# Side-chain preferences of a nanobody against a RelE/ParE family toxin

The surface covered by the nanobody in this study is a largely helical patch on a RelE/ParE family toxin from a type II toxin-antitoxin system. A strand and a loop also contribute to the patch, which mixes aromatic and aliphatic side chains with acidic, basic and amide groups.

The toxin sequence is: MPRHKDVVFVGSALRDLRAFPEDARRAAGFQLDLLQQGEQPYDCRSVKTIGPGVFEIRIHEDSGAFRVFYVVRRPAVIYVLHAVRKTTRKTEARDIELARARYQEAGSRHD

The starting nanobody sequence is: QLQLQESGPGLVKPSETLSLTCTVSGGSVNSIGGYWGWIRQPPGKGLEWIGHIYYNGRTYYNPSLENRVTISVDTSKNQFSLKLSSVTAADTAVYYCARKEFLSPTVTHRGQGTLVTVSS

Predicted structure:
């Protein structure tokens, strides 16, 4: 049976994802599903300021620009750390700090 | 309410092609927010994922089966299908069609299942 990575949504990440406009929610869902299949998201970047192995999925739709922060942990669990609509640089700093706190929480679950 | 129902022959001869159809009701097979798939459970064994298909026709198949499996969609009938070629007794199982919505950790909807026996 092909391995299907599990997804764990940290804190309010699932609620925040579900609150995205429909086009952004579909795009985020599809790219997370690619991760579950062991594929790469279409547009993702490493975010070392949050932690080693943390990536952001970059979503651009008619409704706006969005980011989904995640990390893949052994034994193949995807932790979705934060999902946010991109608005300003100040909002991005707050989002980095929230994602970092949740990154540390996800690390504790494996330890 | 989204519902899935398997249909097709319950008995297939060895070396022939197993062919099943899943009829989707309460929703569209063209729905973008997830994928449609087939799973099976051989007698006394665990569930085995066969493969799945996205709205855009992209497919993923279990590597152990991929050279024998075809999954397709018939939008006019709101159905998707499974063909498994060159069957043997090892392909005897209960077959389920399934829907997985994105943002769900697991399958969100599954049919009741249909037993397919490969008779030698």
């Amino acid at each position: 049976m092909p391995r299907h990575k599990d997804v764990v949504f940290v804190g309010s990440a699932l609620r925040d994802l579900r609150a995205f406009p429909e086009d952004a929610r579909r795009a985020a869902g599809f790219q997370l599903d690619l991760l579950q299949q062991g594929e790469q998201p279409y547009d993702c970047r490493s975010v070392k300021t949050i932690g080693p192995g943390v990536f952001e999925i970059r979503i651009h739709e008619d409704s706006g620009a969005f980011r989904v922060f995640y990390v893949v942990r052994r034994p193949a669990v995807i932790y979705v750390l934060h999902a946010v609509r991109k608005t300003t640089r100040k909002t991005e700093a707050r989002d980095i700090e929230l994602a970092r706190a949740r990154y540390q929480e996800a690390g504790s679950r494996h330890d | 309410q989204l519902q899935l129902q398997e249909s097709g022959p319950g008995l297939v001869k060895p070396s022939e092609t197993l062919s099943l159809t899943c009829t989707v009701s309460g929703g569209s097979v063209n729905s973008i927010g997830g994928y449609w798939g087939w799973i099976r459970q051989p007698p006394g064994k665990g569930l085995e994922w066969i493969g799945h298909i996205y709205y855009n026709g992209r497919t993923y198949y279990n590597p152990s089966l991929e050279n024998r499996v075809t999954i397709s969609v018939d939008t006019s009938k709101n159905q998707f299908s499974l063909k498994l070629s060159s069957v043997t007794a090892a392909d005897t199982a209960v077959y389920y069609c399934a829907r997985k919505e994105f943002l769900s950790p697991t399958v969100t909807h599954r049919g009741q299942g249909t037993l397919v026996t490969v008779s030698s």

Residues are numbered sequentially along each chain, not by an antibody scheme. All structures and effects described here are computed rather than measured, with each effect resting on how a structure prediction rates the interface. Each mutant is built on, and compared with, the best design so far, called the reference. The first reference is the starting nanobody, which has no reliably predicted position on the toxin.

## 1. Arg58→Lys

The Arg58→Lys swap in CDR2 scores above the starting design and becomes the reference. The nanobody now takes up a defined position, although Lys58 itself only grazes Tyr42 of the toxin. Both side chains are positive, so the difference may lie in exchanging a broad guanidinium group for a compact amine, but so faint a contact does not explain the gain.

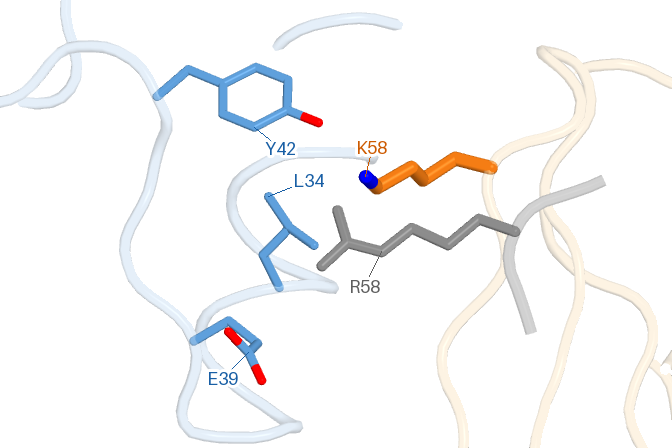
Arg58→Lys near toxin Leu34, Glu39 and Tyr42, with the old side chain in gray, the new one in orange and toxin residues in blue. Each close-up shows one of several predicted models, with close polar atoms joined by dashes; a bond that most other predictions lack is treated as absent in the text.

## 2. Lys100→Arg

In CDR3, Lys100→Arg is disfavored by the calculation, and lysine stays. Lys100 forms a salt bridge with toxin Asp33 and a hydrogen bond to toxin Gln36, whereas the arginine mutant cannot be placed with confidence. Since the charge is conserved, the position appears sensitive to the length and shape of the side chain carrying it.

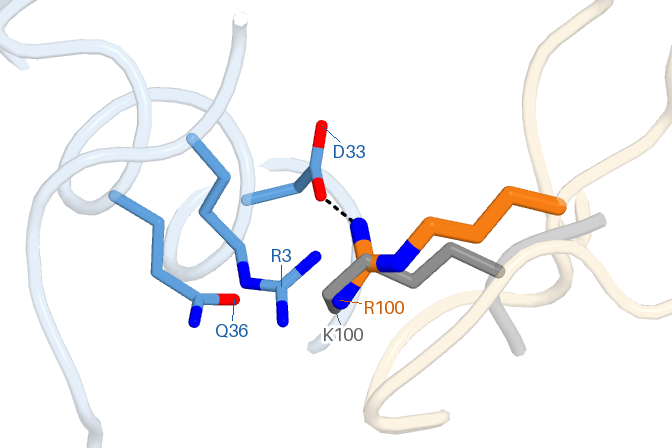
Lys100→Arg beside toxin Arg3, Asp33 and Gln36.

## 3. Lys58→Phe

With Lys58→Phe in CDR2, the mutant scores about level with the reference, which keeps its lysine. In place of the glancing contact with toxin Tyr42, the new ring rests against toxin Phe30, and nanobody Leu103 gains packing on toxin Phe9. These added nonpolar contacts bring no net advantage. Equally, position 58 does not seem to need a positive charge in this background.

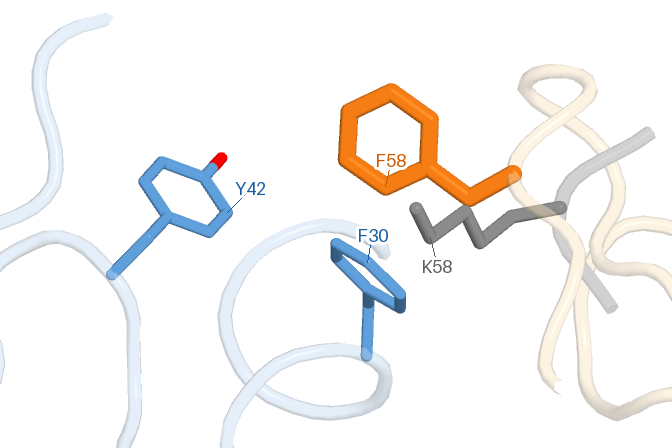
Lys58→Phe with toxin Phe30 and Tyr42.

## 4. Phe102→Gln

The CDR3 mutant Phe102→Gln comes out far behind in the prediction and is set aside. Phe102 lies across toxin Gly29, Phe30 and Asp33, and with glutamine there is no dependable model of the complex. A glycine in a helix leaves exposed backbone that a flat ring can approach closely. A flexible, polar amide is probably a poor cover for such a surface.

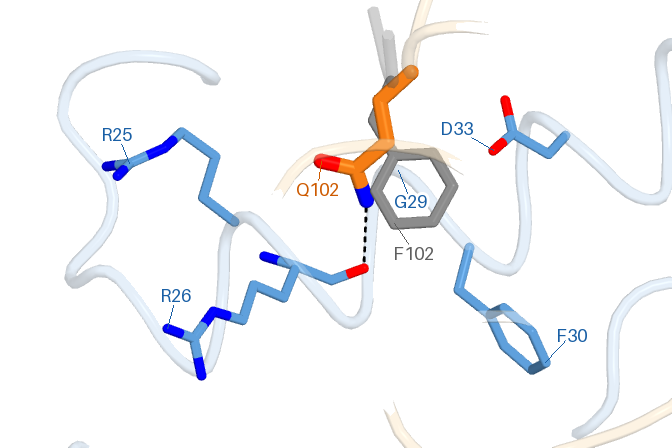
Phe102→Gln with toxin Arg25, Arg26, Gly29, Phe30 and Asp33.

## 5. Leu103→Asn

At the next CDR3 position, Leu103→Asn scores far below the reference, so leucine is retained. Leu103 sits against toxin Leu17 and Gly29, while the asparagine mutant finds no settled orientation. The two side chains are similarly branched, but an amide is costly to remove from water unless it finds hydrogen-bond partners. The result suggests a need for nonpolar packing here.

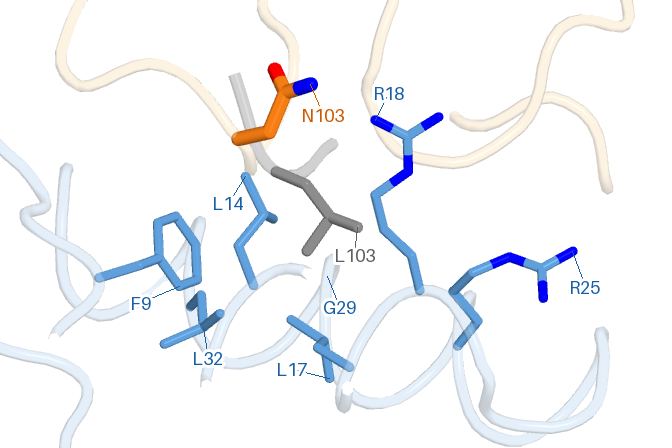
Leu103→Asn among toxin residues including Phe9, Leu17, Arg18 and Gly29.

## 6. Tyr35→His

The modelled interaction gets weaker with Tyr35→His in CDR1, and the reference stands. Tyr35 hydrogen-bonds to toxin His4 and leans on toxin Asp33. With histidine, the placement of the nanobody becomes uncertain. The imidazole is shorter than the phenol and usually uncharged, so it may neither reach the old hydrogen-bond partner nor offer much attraction to the aspartate.

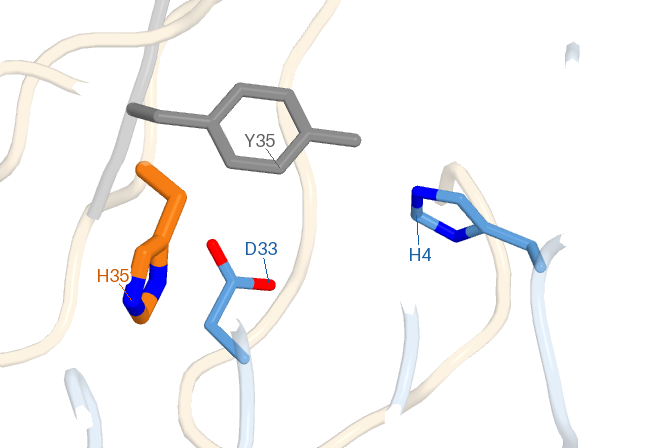
Tyr35→His next to toxin His4 and Asp33.

## 7. His52→Tyr

His52→Tyr, in CDR2, is strongly disfavored by the calculation and is not kept. His52 both touches toxin Gln37 and hydrogen-bonds to it, but the tyrosine mutant yields no trustworthy arrangement of the two chains. Tyrosine can also form hydrogen bonds, though at the end of a longer ring system, which plausibly overshoots the partner or crowds the interface.

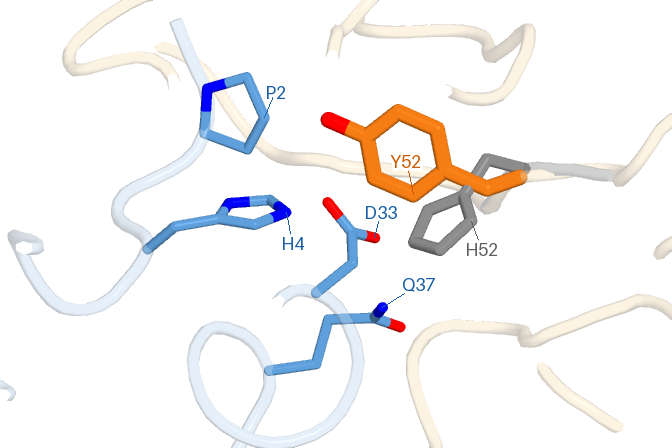
His52→Tyr, laid onto the earlier design's pose, with toxin Pro2, His4, Asp33 and Gln37.

## 8. Ile32→Arg

The CDR1 swap Ile32→Arg comes out ahead in the prediction and joins Lys58 in the reference. Ile32 packs against toxin Arg26, whereas Arg32 only brushes it, and the nanobody shifts on the surface. In CDR2, His52 now meets toxin Pro2, Asn56 hydrogen-bonds to toxin Tyr42, and Lys58 rests on toxin Leu34. Meanwhile, nanobody Tyr35 loses its hydrogen bond to toxin His4, and Lys100 loses its links to toxin Asp33 and Gln36. The benefit probably arises from this overall rearrangement, since the arginine itself makes so little contact.

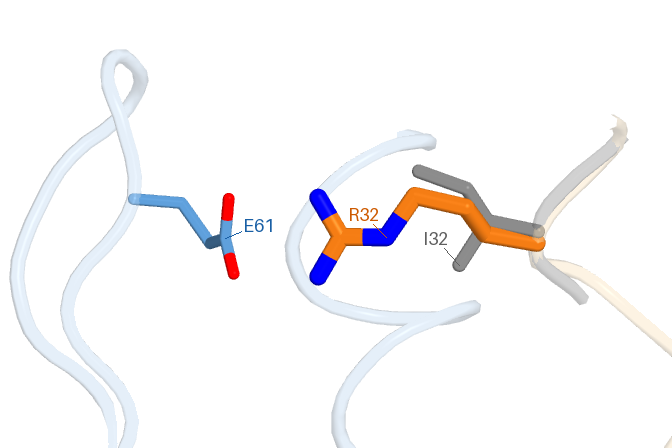
Ile32→Arg, with the old nanobody laid onto the new pose and toxin Glu61 shown.

## 9. Asn56→Phe

Asn56→Phe in CDR2 scores below the reference, leaving asparagine in place. The hydrogen bond to toxin Tyr42 gives way to ring packing on toxin Phe30. Nanobody Tyr55 loses its own contact with that residue, while His52 and Lys58 come away from toxin Pro2 and Leu34, respectively. The new ring may compete with its neighbor for the same surface and so unsettle the loop.

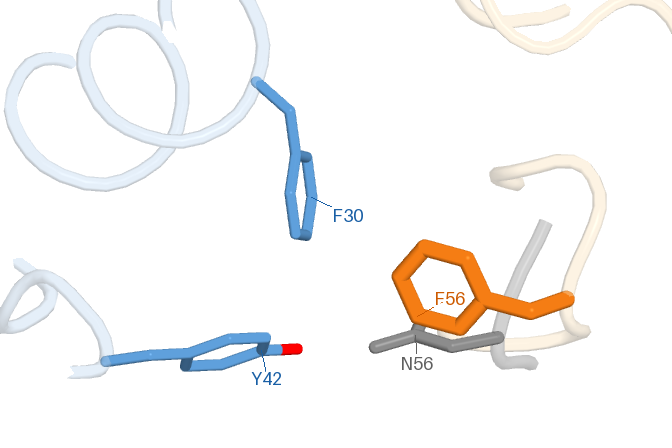
Asn56→Phe with toxin Phe30 and Tyr42.

## 10. Leu103→Val

With Leu103→Val in CDR3, the modelled interaction gets much weaker, and the swap is dropped. In the current reference, Leu103 nestles against toxin Leu17, Arg25 and Gly29 and makes a backbone hydrogen bond to toxin Arg18. The valine mutant has no well-defined docking position. Valine is nonpolar but shorter and branched nearer the backbone, so this result and the asparagine mutant together suggest that reach and shape matter alongside hydrophobicity.

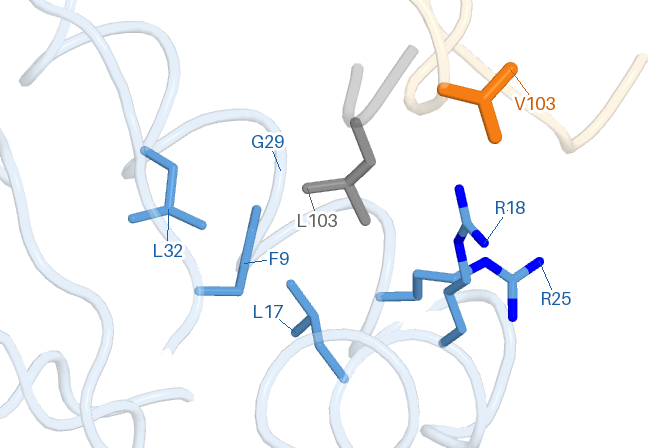
Leu103→Val among toxin residues including Leu17, Arg18, Arg25 and Gly29.

## 11. Tyr54→Trp/Leu103→Glu

The double mutant Tyr54→Trp/Leu103→Glu falls far behind in the prediction, and neither swap is carried forward. In the reference, Tyr54 of CDR2 lies against toxin Phe30 and Asp33 and hydrogen-bonds to the latter, while Leu103 of CDR3 covers the patch around toxin Leu17. The mutant cannot be reliably positioned. Tryptophan adds bulk and removes the hydroxyl, and glutamate brings charge to a largely nonpolar contact. Given the other results at position 103, glutamate could account for the loss alone, but the two effects cannot be separated.

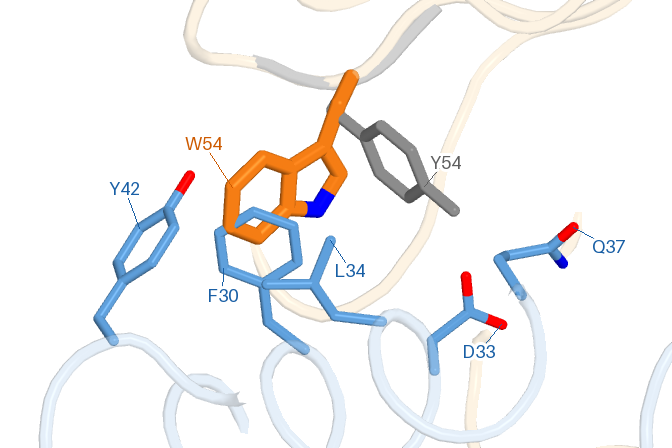
Tyr54→Trp, laid onto the earlier design's pose, with toxin Phe30, Asp33, Leu34, Gln37 and Tyr42.

## 12. Tyr55→Phe

Tyr55→Phe in CDR2 scores far above the reference and is carried forward. Either ring packs against toxin Phe30, and elsewhere nanobody Lys100 loses a contact with toxin Met1. These contacts do not account for so large a gain. One possibility is that the tyrosine hydroxyl is partly buried without a partner, so that a plain phenyl ring suits the aromatic contact better.

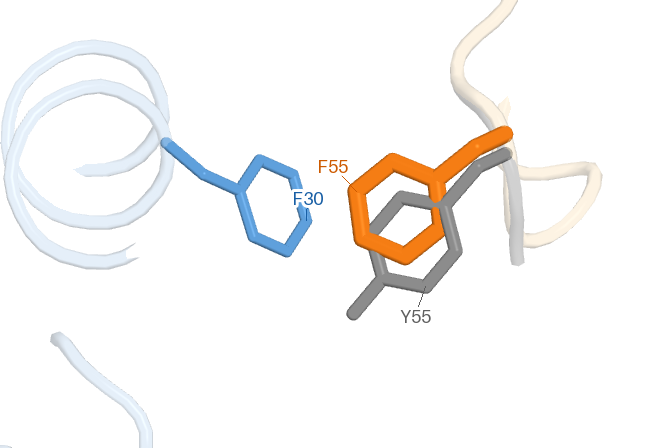
Tyr55→Phe against toxin Phe30.

## 13. Arg32→Lys

Arg32→Lys in CDR1 leaves the modelled interaction essentially unchanged, and the reference keeps arginine. Each side chain makes only marginal contact with toxin Arg26. Their equivalence suggests that the earlier advantage over isoleucine does not depend on the guanidinium group, since another long, positive side chain serves as well.

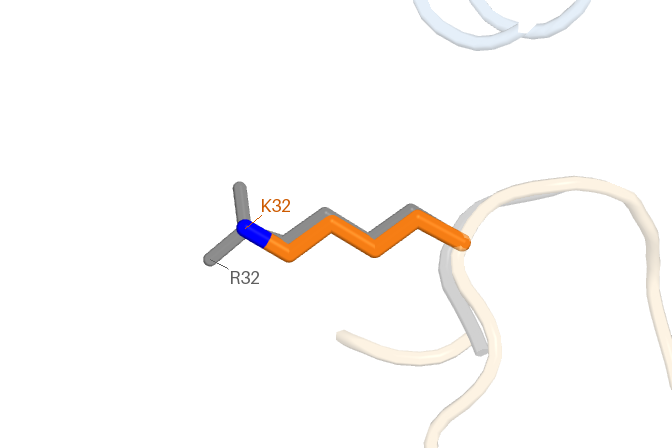
Arg32→Lys, with no toxin residue close enough to be drawn.

## 14. Phe102→Ile

The calculation heavily disfavors Phe102→Ile in CDR3, so phenylalanine remains. Its ring still spans toxin Gly29, Phe30 and Asp33 in the reference, whereas isoleucine leaves the predicted complex ill-defined. With both a polar and an aliphatic replacement faring badly, the likely requirement is a broad, flat face to lay against the helix.

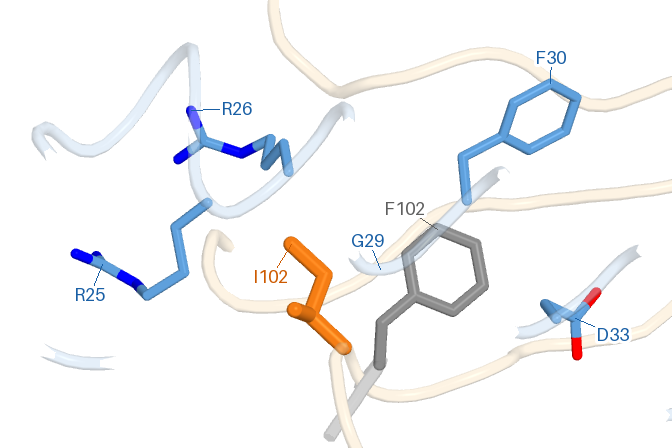
Phe102→Ile with toxin Arg25, Arg26, Gly29, Phe30 and Asp33.

## 15. Gly33→Arg

The CDR1 mutant Gly33→Arg scores far below the reference and is discarded. Nanobody Gly33 scarcely reaches toxin Arg26. The arginine packs against it and forms a salt bridge with toxin Glu22, but in doing so brings its own positive charge close to that of Arg26. Repulsion may outweigh the new ion pair, and the loop may also miss the backbone freedom of glycine.

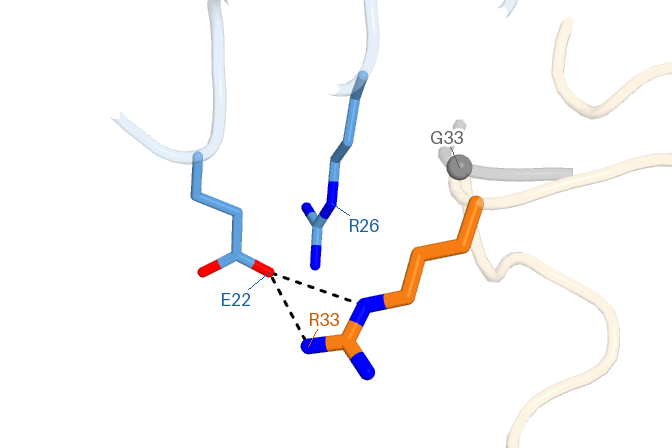
Gly33→Arg near toxin Glu22 and Arg26.

## 16. Tyr35→Arg/Tyr60→Phe

The modelled interaction gets stronger with Tyr35→Arg/Tyr60→Phe, which becomes the reference. In CDR1, Arg35 preserves the packing on toxin Asp33 and adds a salt bridge to it. In CDR2, Phe60 gives up the tyrosine's hydrogen bond to toxin Glu39, stays against Gln37 and Glu39, and extends to toxin Leu34. Nanobody Tyr54 also gains contact with Leu34, and Lys100 recovers its salt bridge to toxin Asp33. Better charge pairing and broader nonpolar packing are both plausible causes, but neither swap is tested alone, so the gain belongs to the pair.

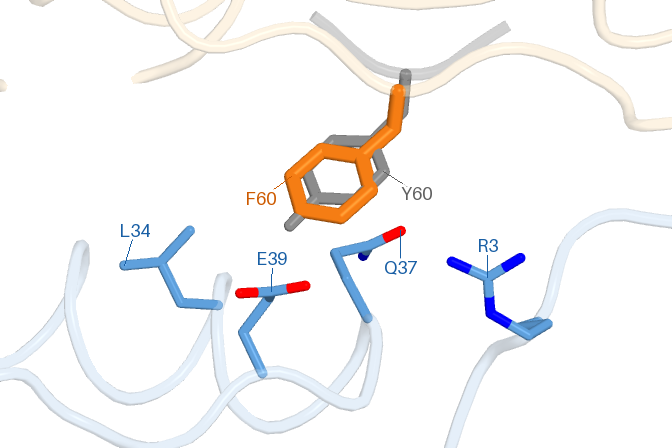
Tyr60→Phe with toxin Arg3, Leu34, Gln37 and Glu39.

## The resulting design and the preferences of the site

The best design of the series carries Ile32→Arg/Tyr35→Arg/Tyr55→Phe/Arg58→Lys/Tyr60→Phe. It scores far above the starting nanobody, and its interface is predicted with confidence.

Its sequence is: QLQLQESGPGLVKPSETLSLTCTVSGGSVNSRGGRWGWIRQPPGKGLEWIGHIYFNGKTFYNPSLENRVTISVDTSKNQFSLKLSSVTAADTAVYYCARKEFLSPTVTHRGQGTLVTVSS

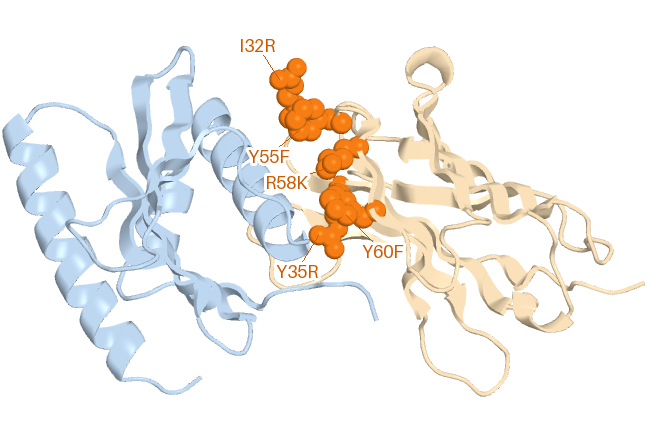
The whole final complex, with the toxin in pale blue, the nanobody in pale orange and the side chains that differ from the start as orange spheres.

The predictions favor a binder that covers the helical surface from toxin Gly29 to Leu34 with nonpolar side chains while supplying polar partners to toxin Asp33. In CDR3, this means a flat aromatic ring at position 102 and a leucine at 103 that reaches toxin Leu17, with a backbone hydrogen bond to toxin Arg18. The aspartate is met by salt bridges from nanobody Arg35 and Lys100 and by a hydrogen bond from Tyr54.

In CDR2, the calculation clearly prefers phenylalanine to tyrosine at position 55, against toxin Phe30. Phe60, favored in combination with Arg35, covers toxin Leu34, Gln37 and Glu39. The compact polar residues His52 and Asn56, the latter bonded to toxin Tyr42, fare better than the larger rings tried. Lys58 pairs with toxin Glu39 in the final model, although phenylalanine does as well in an earlier background, and position 32 accepts either arginine or lysine.

The predictions argue against polar or β-branched replacements at positions 102 and 103, histidine at 35, and a bulky positive residue at nanobody position 33, beside toxin Arg26. They also caution against treating similar residues as interchangeable, since lysine comes out ahead of arginine at both 58 and 100.